Side-chain edits in a nanobody modelled against a DUF6922 domain protein

A phenylalanine just beyond a glycine–serine turn marks the site examined on this DUF6922 domain-containing protein from the Microgenomates group. It belongs to a largely helical surface rich in aromatic side chains. The binder was a 119-residue nanobody (VHH). All structures and outcomes described here are model predictions, and none comes from experiment.

Target sequence: MIKIPSKLQGILWSVPLNKIDLKVHKSYLTHQILMFGSFDDIKWLFNVYPNNDIKSIFIDKPQKIYTPEGFNFVKNFVLNLKDQNIPPKNYVNVIHSKS

Starting nanobody: QVQLVESGGGLVQAGGTLKLSCAASGSLTDFAYMAWYRQAPGKQRELVASILFTGSTDYADSVKGRFTISKDNAENTLYLRMNSLKPEDTAVYYCKADELTGGIAYAYWGQGTQVTVSS

Residues are numbered sequentially along each chain, without an antibody numbering scheme. Every edit was made in the binder, and each variant was built on, and compared with, the running best. The starting design could not be placed on the target with confidence.

(1) Predicted binding strength for the A32V/L100Y variant was far higher than for the starting design. A defined complex emerged, with V32 in CDR1 against target F39 and F73. In CDR3, Y100 lay among target I42, F73, V74 and V78 and hydrogen-bonded to the backbone of L34. Tyrosine offers a broad ring and a polar tip that leucine lacks, which plausibly suited this hydrophobic pocket, although the two edits were not separated here. Both were carried forward.

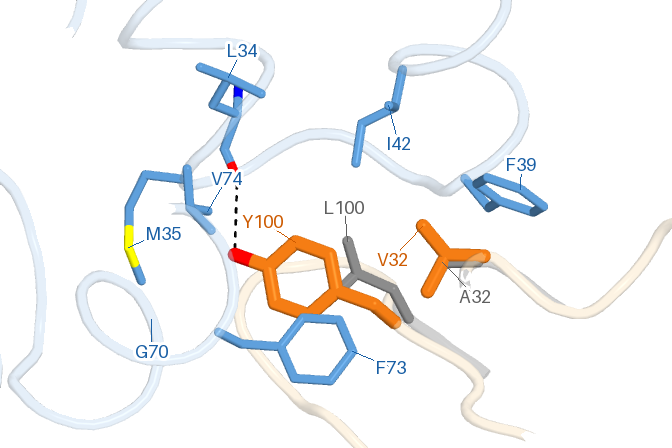
L100Y and A32V near target L34, F39, I42 and F73, with old side chains in gray, new ones in orange and target residues in blue. Each close-up shows one of several predicted models, with close polar atoms joined by dashes; the discussion ignores those that don't recur across predictions.

(2) The computed outcome of D30E/Y100L for engagement of the target was a large loss, and no reliable pose remained. D30 in CDR1 had only grazed target F39, whereas Y100 had filled the pocket and bonded to the L34 backbone. Removal of the tyrosine was the likelier cause, though E30 may have contributed.

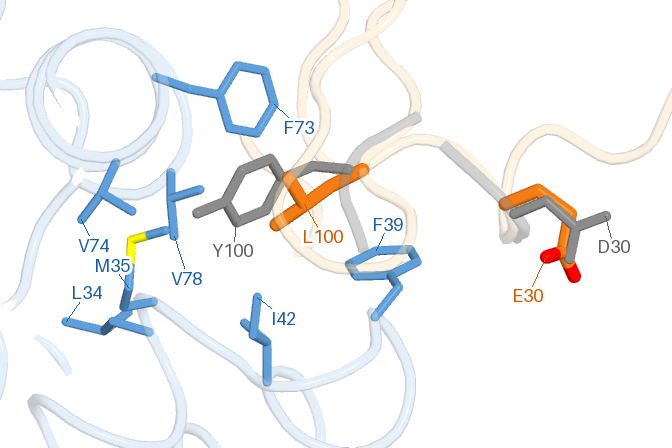
Y100L and D30E with target L34, F39, I42, F73 and V74.

(3) On this prediction, F31G/G103I made binding much weaker, leaving the nanobody without a settled position. F31 in CDR1 had made only marginal contact with target F39, but G103 in CDR3 had formed a backbone-to-backbone hydrogen bond with target M35. A branched side chain could obstruct so close an approach, and a new glycine could also have loosened CDR1.

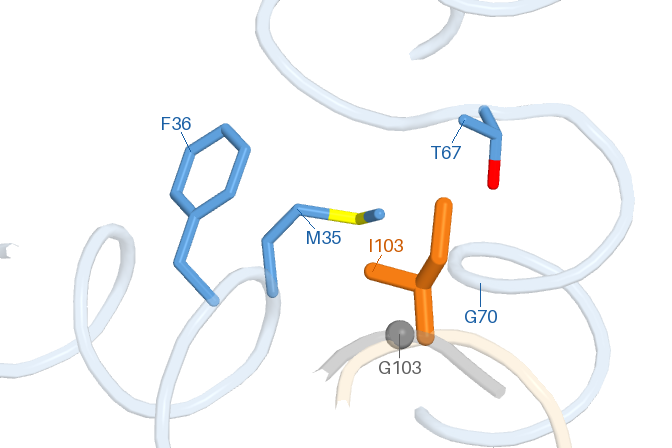
G103I, laid onto the earlier design's pose, beside target M35, F36, T67 and G70.

(4) Owing to F53Y/T54S in CDR2, the modelled complex weakened greatly. F53 had nestled among target F39, I42, K43 and F46, while Y53 kept only F39 and K43. S54 lost the threonine's contact with F46, and binder T101 lost its hydrogen bond to the F39 backbone. A new salt bridge from binder D30 to K43 and extra packing on target F77 and V78 did not compensate. Adding a hydroxyl and removing a methyl probably made the pair too polar for this patch.

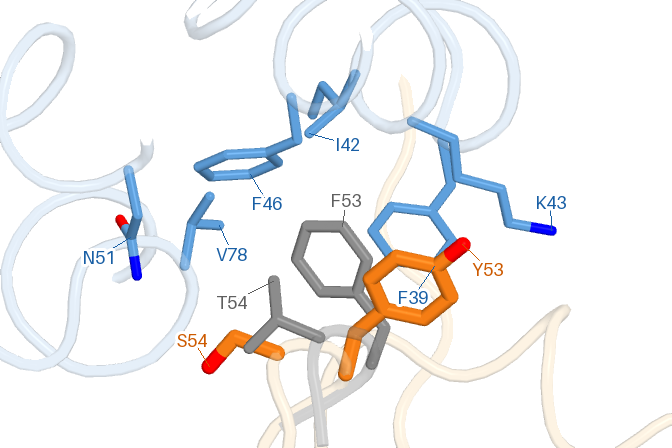
F53Y and T54S with target F39, I42, K43 and F46.

(5) In our screen, F31V/Y33N in CDR1 was predicted to weaken binding severely. Position 31 remained at the fringe of target F39, but N33 lost the tyrosine's packing on target F77. The nanobody shifted, gaining contacts with F77 and V78 elsewhere while Y100 lost both its L34 hydrogen bond and its contact with I42. This suggested that the ring at 33 helped hold the binder in register.

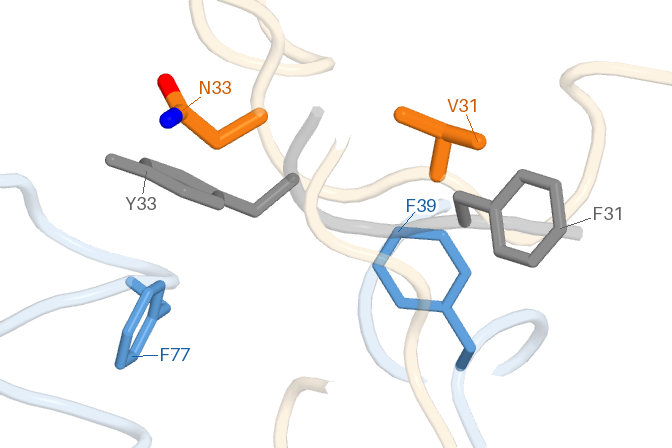
F31V and Y33N with target F39 and F77.

(6) Carrying V32A, the predicted complex appeared more stable than the running best. Alanine touched target F39 and F73 just as valine had, and Y100 lost its contact with V78, so the contacts did not explain the gain. A methyl group may simply have fitted more easily against the two rings. The reversion was kept, and because L100Y was now the only difference from the start, the tyrosine accounted for the improvement so far.

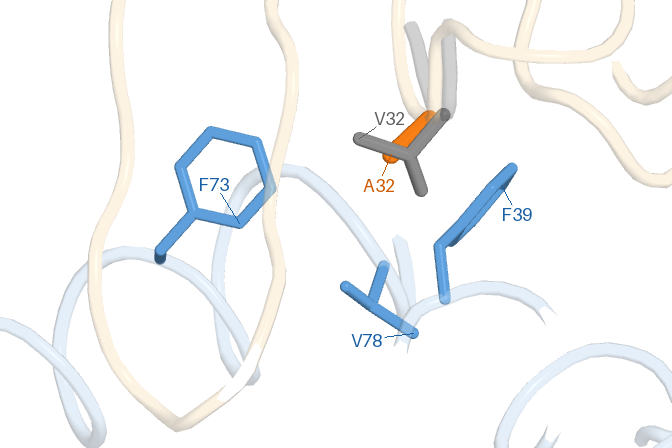
V32A with target F39, F73 and V78.

(7) Predicted binding strength for the D98E variant was far lower than for the running best. D98 in CDR3 had rested against target F73, and with glutamate no dependable pose was found. Since the charge was unchanged, the extra methylene probably crowded the site or pushed the carboxylate into hydrophobic surroundings.

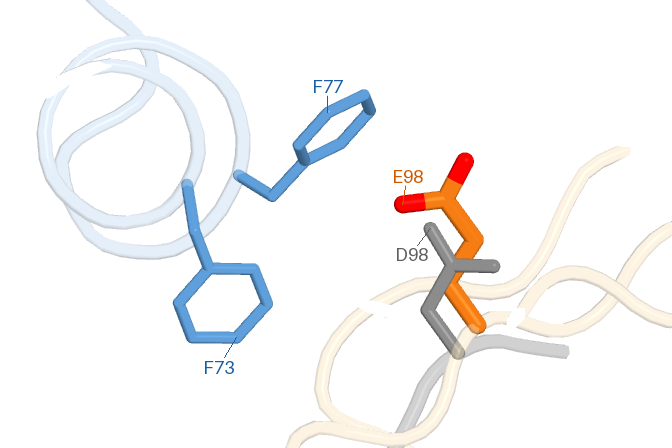
D98E beside target F73 and F77.

(8) The computed outcome of S50T for engagement of the target was essentially no change. Neither side chain at this CDR2 position made a lasting contact with the target, consistent with the added methyl having little effect. S50 was retained.

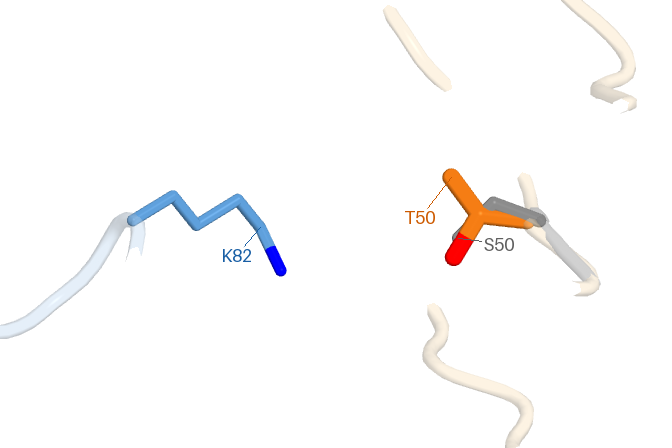
S50T with target K82.

(9) On this prediction, D58N/D98S made binding stronger. In CDR2, D58 had formed a salt bridge with target K82 but also sat near the like-charged target D83. N58 exchanged both for a hydrogen bond to target N80. In CDR3, S98 kept the contact with F73 using a smaller, uncharged side chain. Relief of repulsion at 58 or removal of charge beside the ring at 98 could each have helped, and both edits were carried forward.

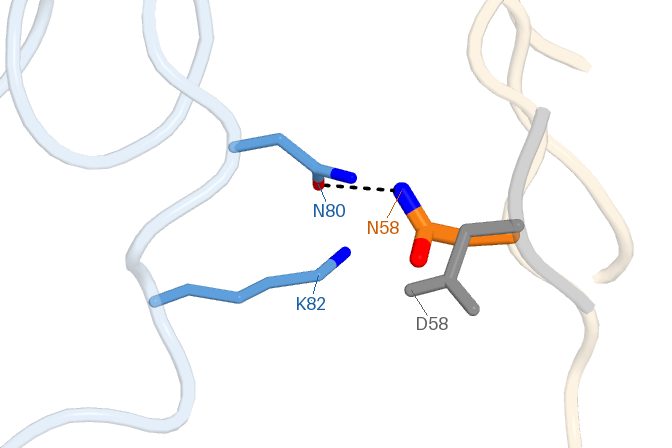
D58N with target N80 and K82.

(10) With L52N/T54Q in CDR2, the modelled complex weakened sharply and no longer had a well-defined arrangement. L52 had packed against target F77 and N80, and T54 against F46. Amides are likely poor substitutes for nonpolar surface next to these phenylalanines, though the share of each edit was unknown.

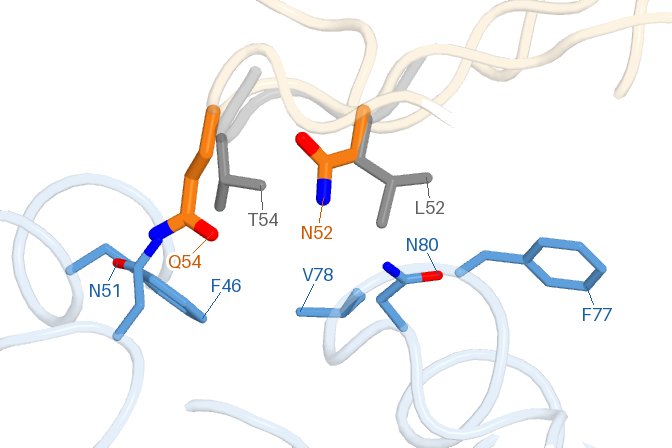
L52N and T54Q, laid onto the earlier design's pose, with target F46, F77, V78 and N80.

(11) T29M was predicted to weaken binding. The backbone of T29 in CDR1 had hydrogen-bonded to target K43, whereas M29 made no persistent contact. Because the lost bond involved the main chain, threonine may have acted indirectly by supporting the shape of the loop.

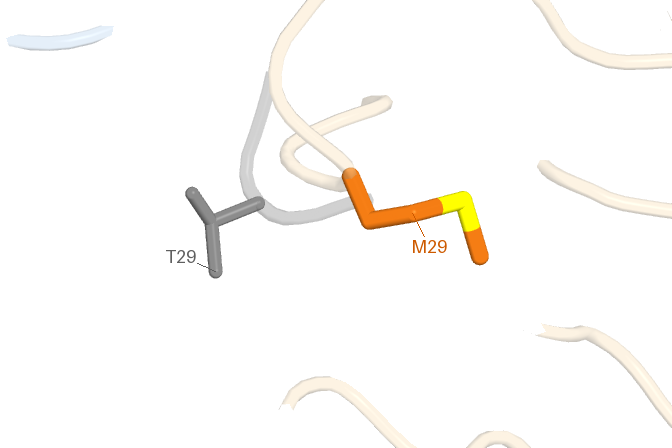
T29M, with the old binder laid onto the new pose and no target residue close enough to be drawn.

(12) Carrying Y33W/N58G, the predicted complex appeared much less stable than the running best. W33 still lay against target F77, as the tyrosine had, while G58 gave up the hydrogen bond to target N80. That lost bond, greater backbone flexibility or an awkward fit of the larger indole could each have been responsible.

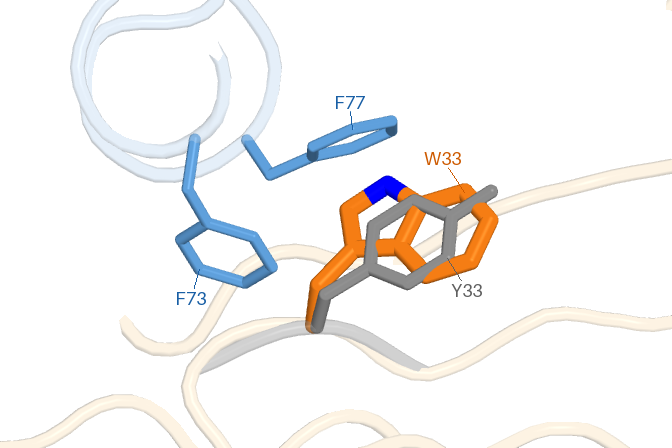
Y33W beside target F73 and F77.

(13) Predicted binding strength for the F31I/G102R variant was higher than for the running best. I31, like the phenylalanine, scarcely reached target F39. In CDR3, R102 preserved the backbone-to-backbone hydrogen bond with target G37 and added packing on S38. Binder D30 gained a salt bridge with K43, though it also approached the like-charged target D40, and F53 lost contact with V78. The added packing and salt bridge may have outweighed these costs, but neither edit could be credited alone. Both were kept.

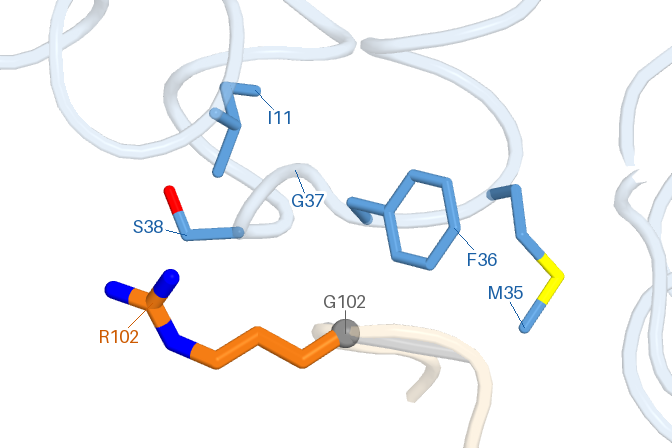
G102R with target I11, F36, G37 and S38.

(14) The computed outcome of I104K/A105K in CDR3 was a large loss of engagement. I104 had brushed target E69, and A105 had hydrogen-bonded to it through the backbone. Neither lysine paired with this acid: K104 made no stable contact, and K105 kept only the packing on F73. The D30–K43 salt bridge also disappeared, as did the contacts of L52 with V78 and F53 with I42, although F53 regained V78. Two long, charged side chains apparently disturbed how the binder was seated.

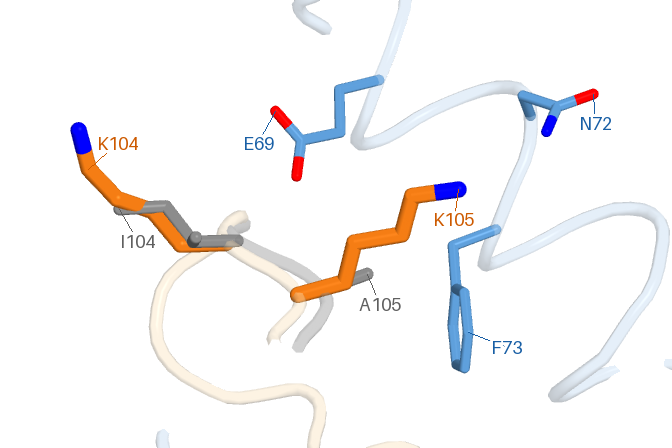
I104K and A105K with target E69, N72 and F73.

(15) On this prediction, G103F made binding far weaker. The glycine had hydrogen-bonded to the backbone of target M35, and with phenylalanine the nanobody could not be reliably positioned. As a lone edit, this supported the reading of variant 3: position 103 probably lacked room for a large side chain or needed a backbone conformation suited to glycine.

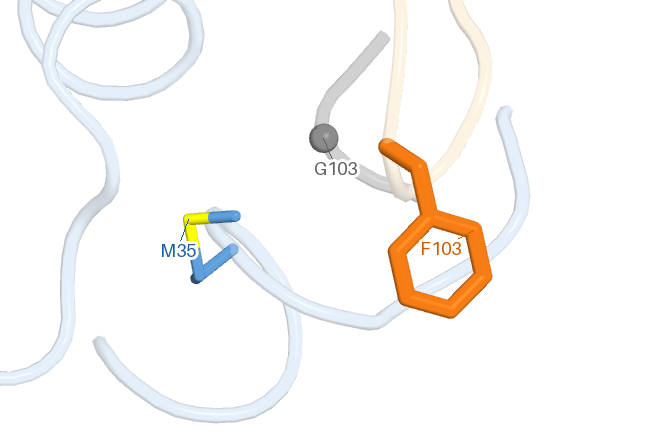
G103F, laid onto the earlier design's pose, beside target M35.

(16) Following F53I/G103K, the modelled complex weakened drastically and its pose became uncertain. The edits replaced both the ring that had spanned target F39, I42, K43 and F46 and the glycine bonded to M35. The result fitted an intolerance of bulk at 103, so it said little about I53 itself.

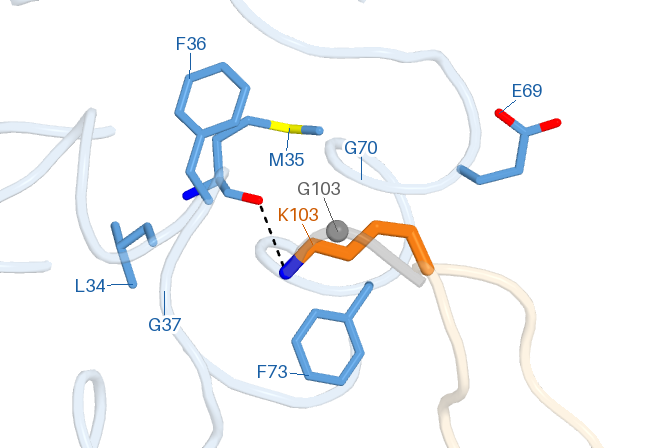
G103K among target L34, M35, F36, G37, E69, G70 and F73.

(17) In our screen, A32V/R102G was predicted to weaken binding greatly. V32 still touched target F39 and F73, and G102 kept the backbone bond to G37 but lost the packing on S38. Binder T29 and D30 both lost their bonds to K43, which neither D30's separation from D40 nor a new F53–V78 contact offset. Valine had already fared worse than alanine at 32, so the loss could not be assigned to removal of the arginine alone.

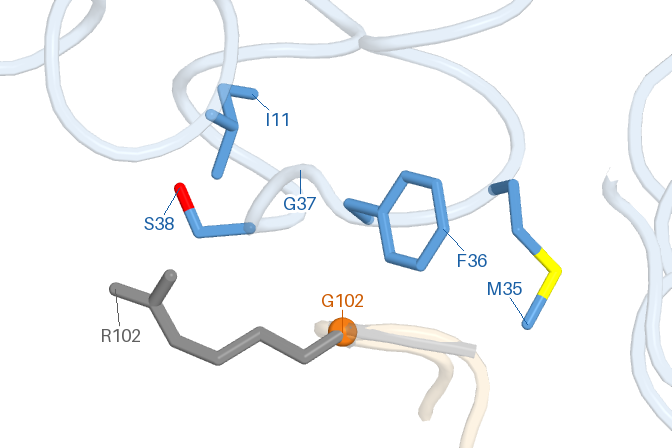
R102G with target I11, F36, G37 and S38.

The best design overall was variant 13, which differed from the start by F31I/D58N/D98S/L100Y/G102R. It had a confidently modelled interface and was predicted to bind far better than the starting nanobody.

Final nanobody: QVQLVESGGGLVQAGGTLKLSCAASGSLTDIAYMAWYRQAPGKQRELVASILFTGSTNYADSVKGRFTISKDNAENTLYLRMNSLKPEDTAVYYCKASEYTRGIAYAYWGQGTQVTVSS

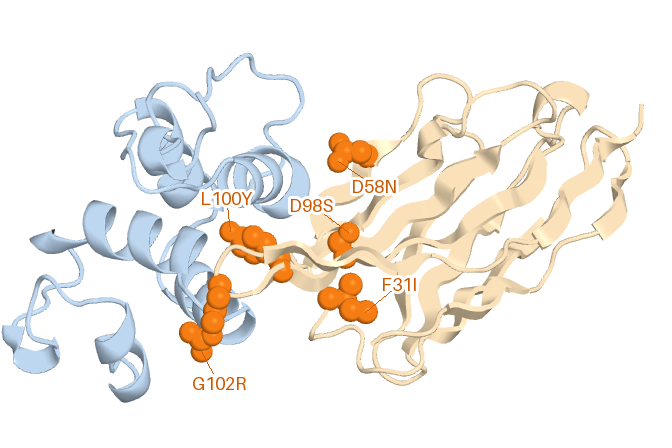
The whole final complex, with the target in pale blue, the binder in pale orange and side chains that differ from the start as orange spheres.

For this target, the predictions favored a binder that covered the phenylalanine-rich surface and bonded to the backbone beside it. The clearest preference was for tyrosine at binder position 100, packed among target I42, G70, F73 and V74 and hydrogen-bonded to L34. Around it, CDR3 made hydrogen bonds from T101 to F39, R102 to G37, G103 to M35 and A105 to E69, each involving at least one backbone partner. Small residues were favored at close approaches: glycine at 103, alanine at 32 against F39 and F73, and a short side chain at 98.

On the evidence of paired edits, the predictions also favored Y33 and L52 against target F77, F53 across F39, I42, K43 and F46, and T54 against F46. At the rim, the best design used T29 and D30 to engage K43 and a neutral N58 to engage N80, while position 50 tolerated serine or threonine. The changes to avoid, by these predictions, were bulk at 103, longer side chains at 29, 32 or 98, more polar replacements at 33 and 52–54, and paired lysines at 104 and 105.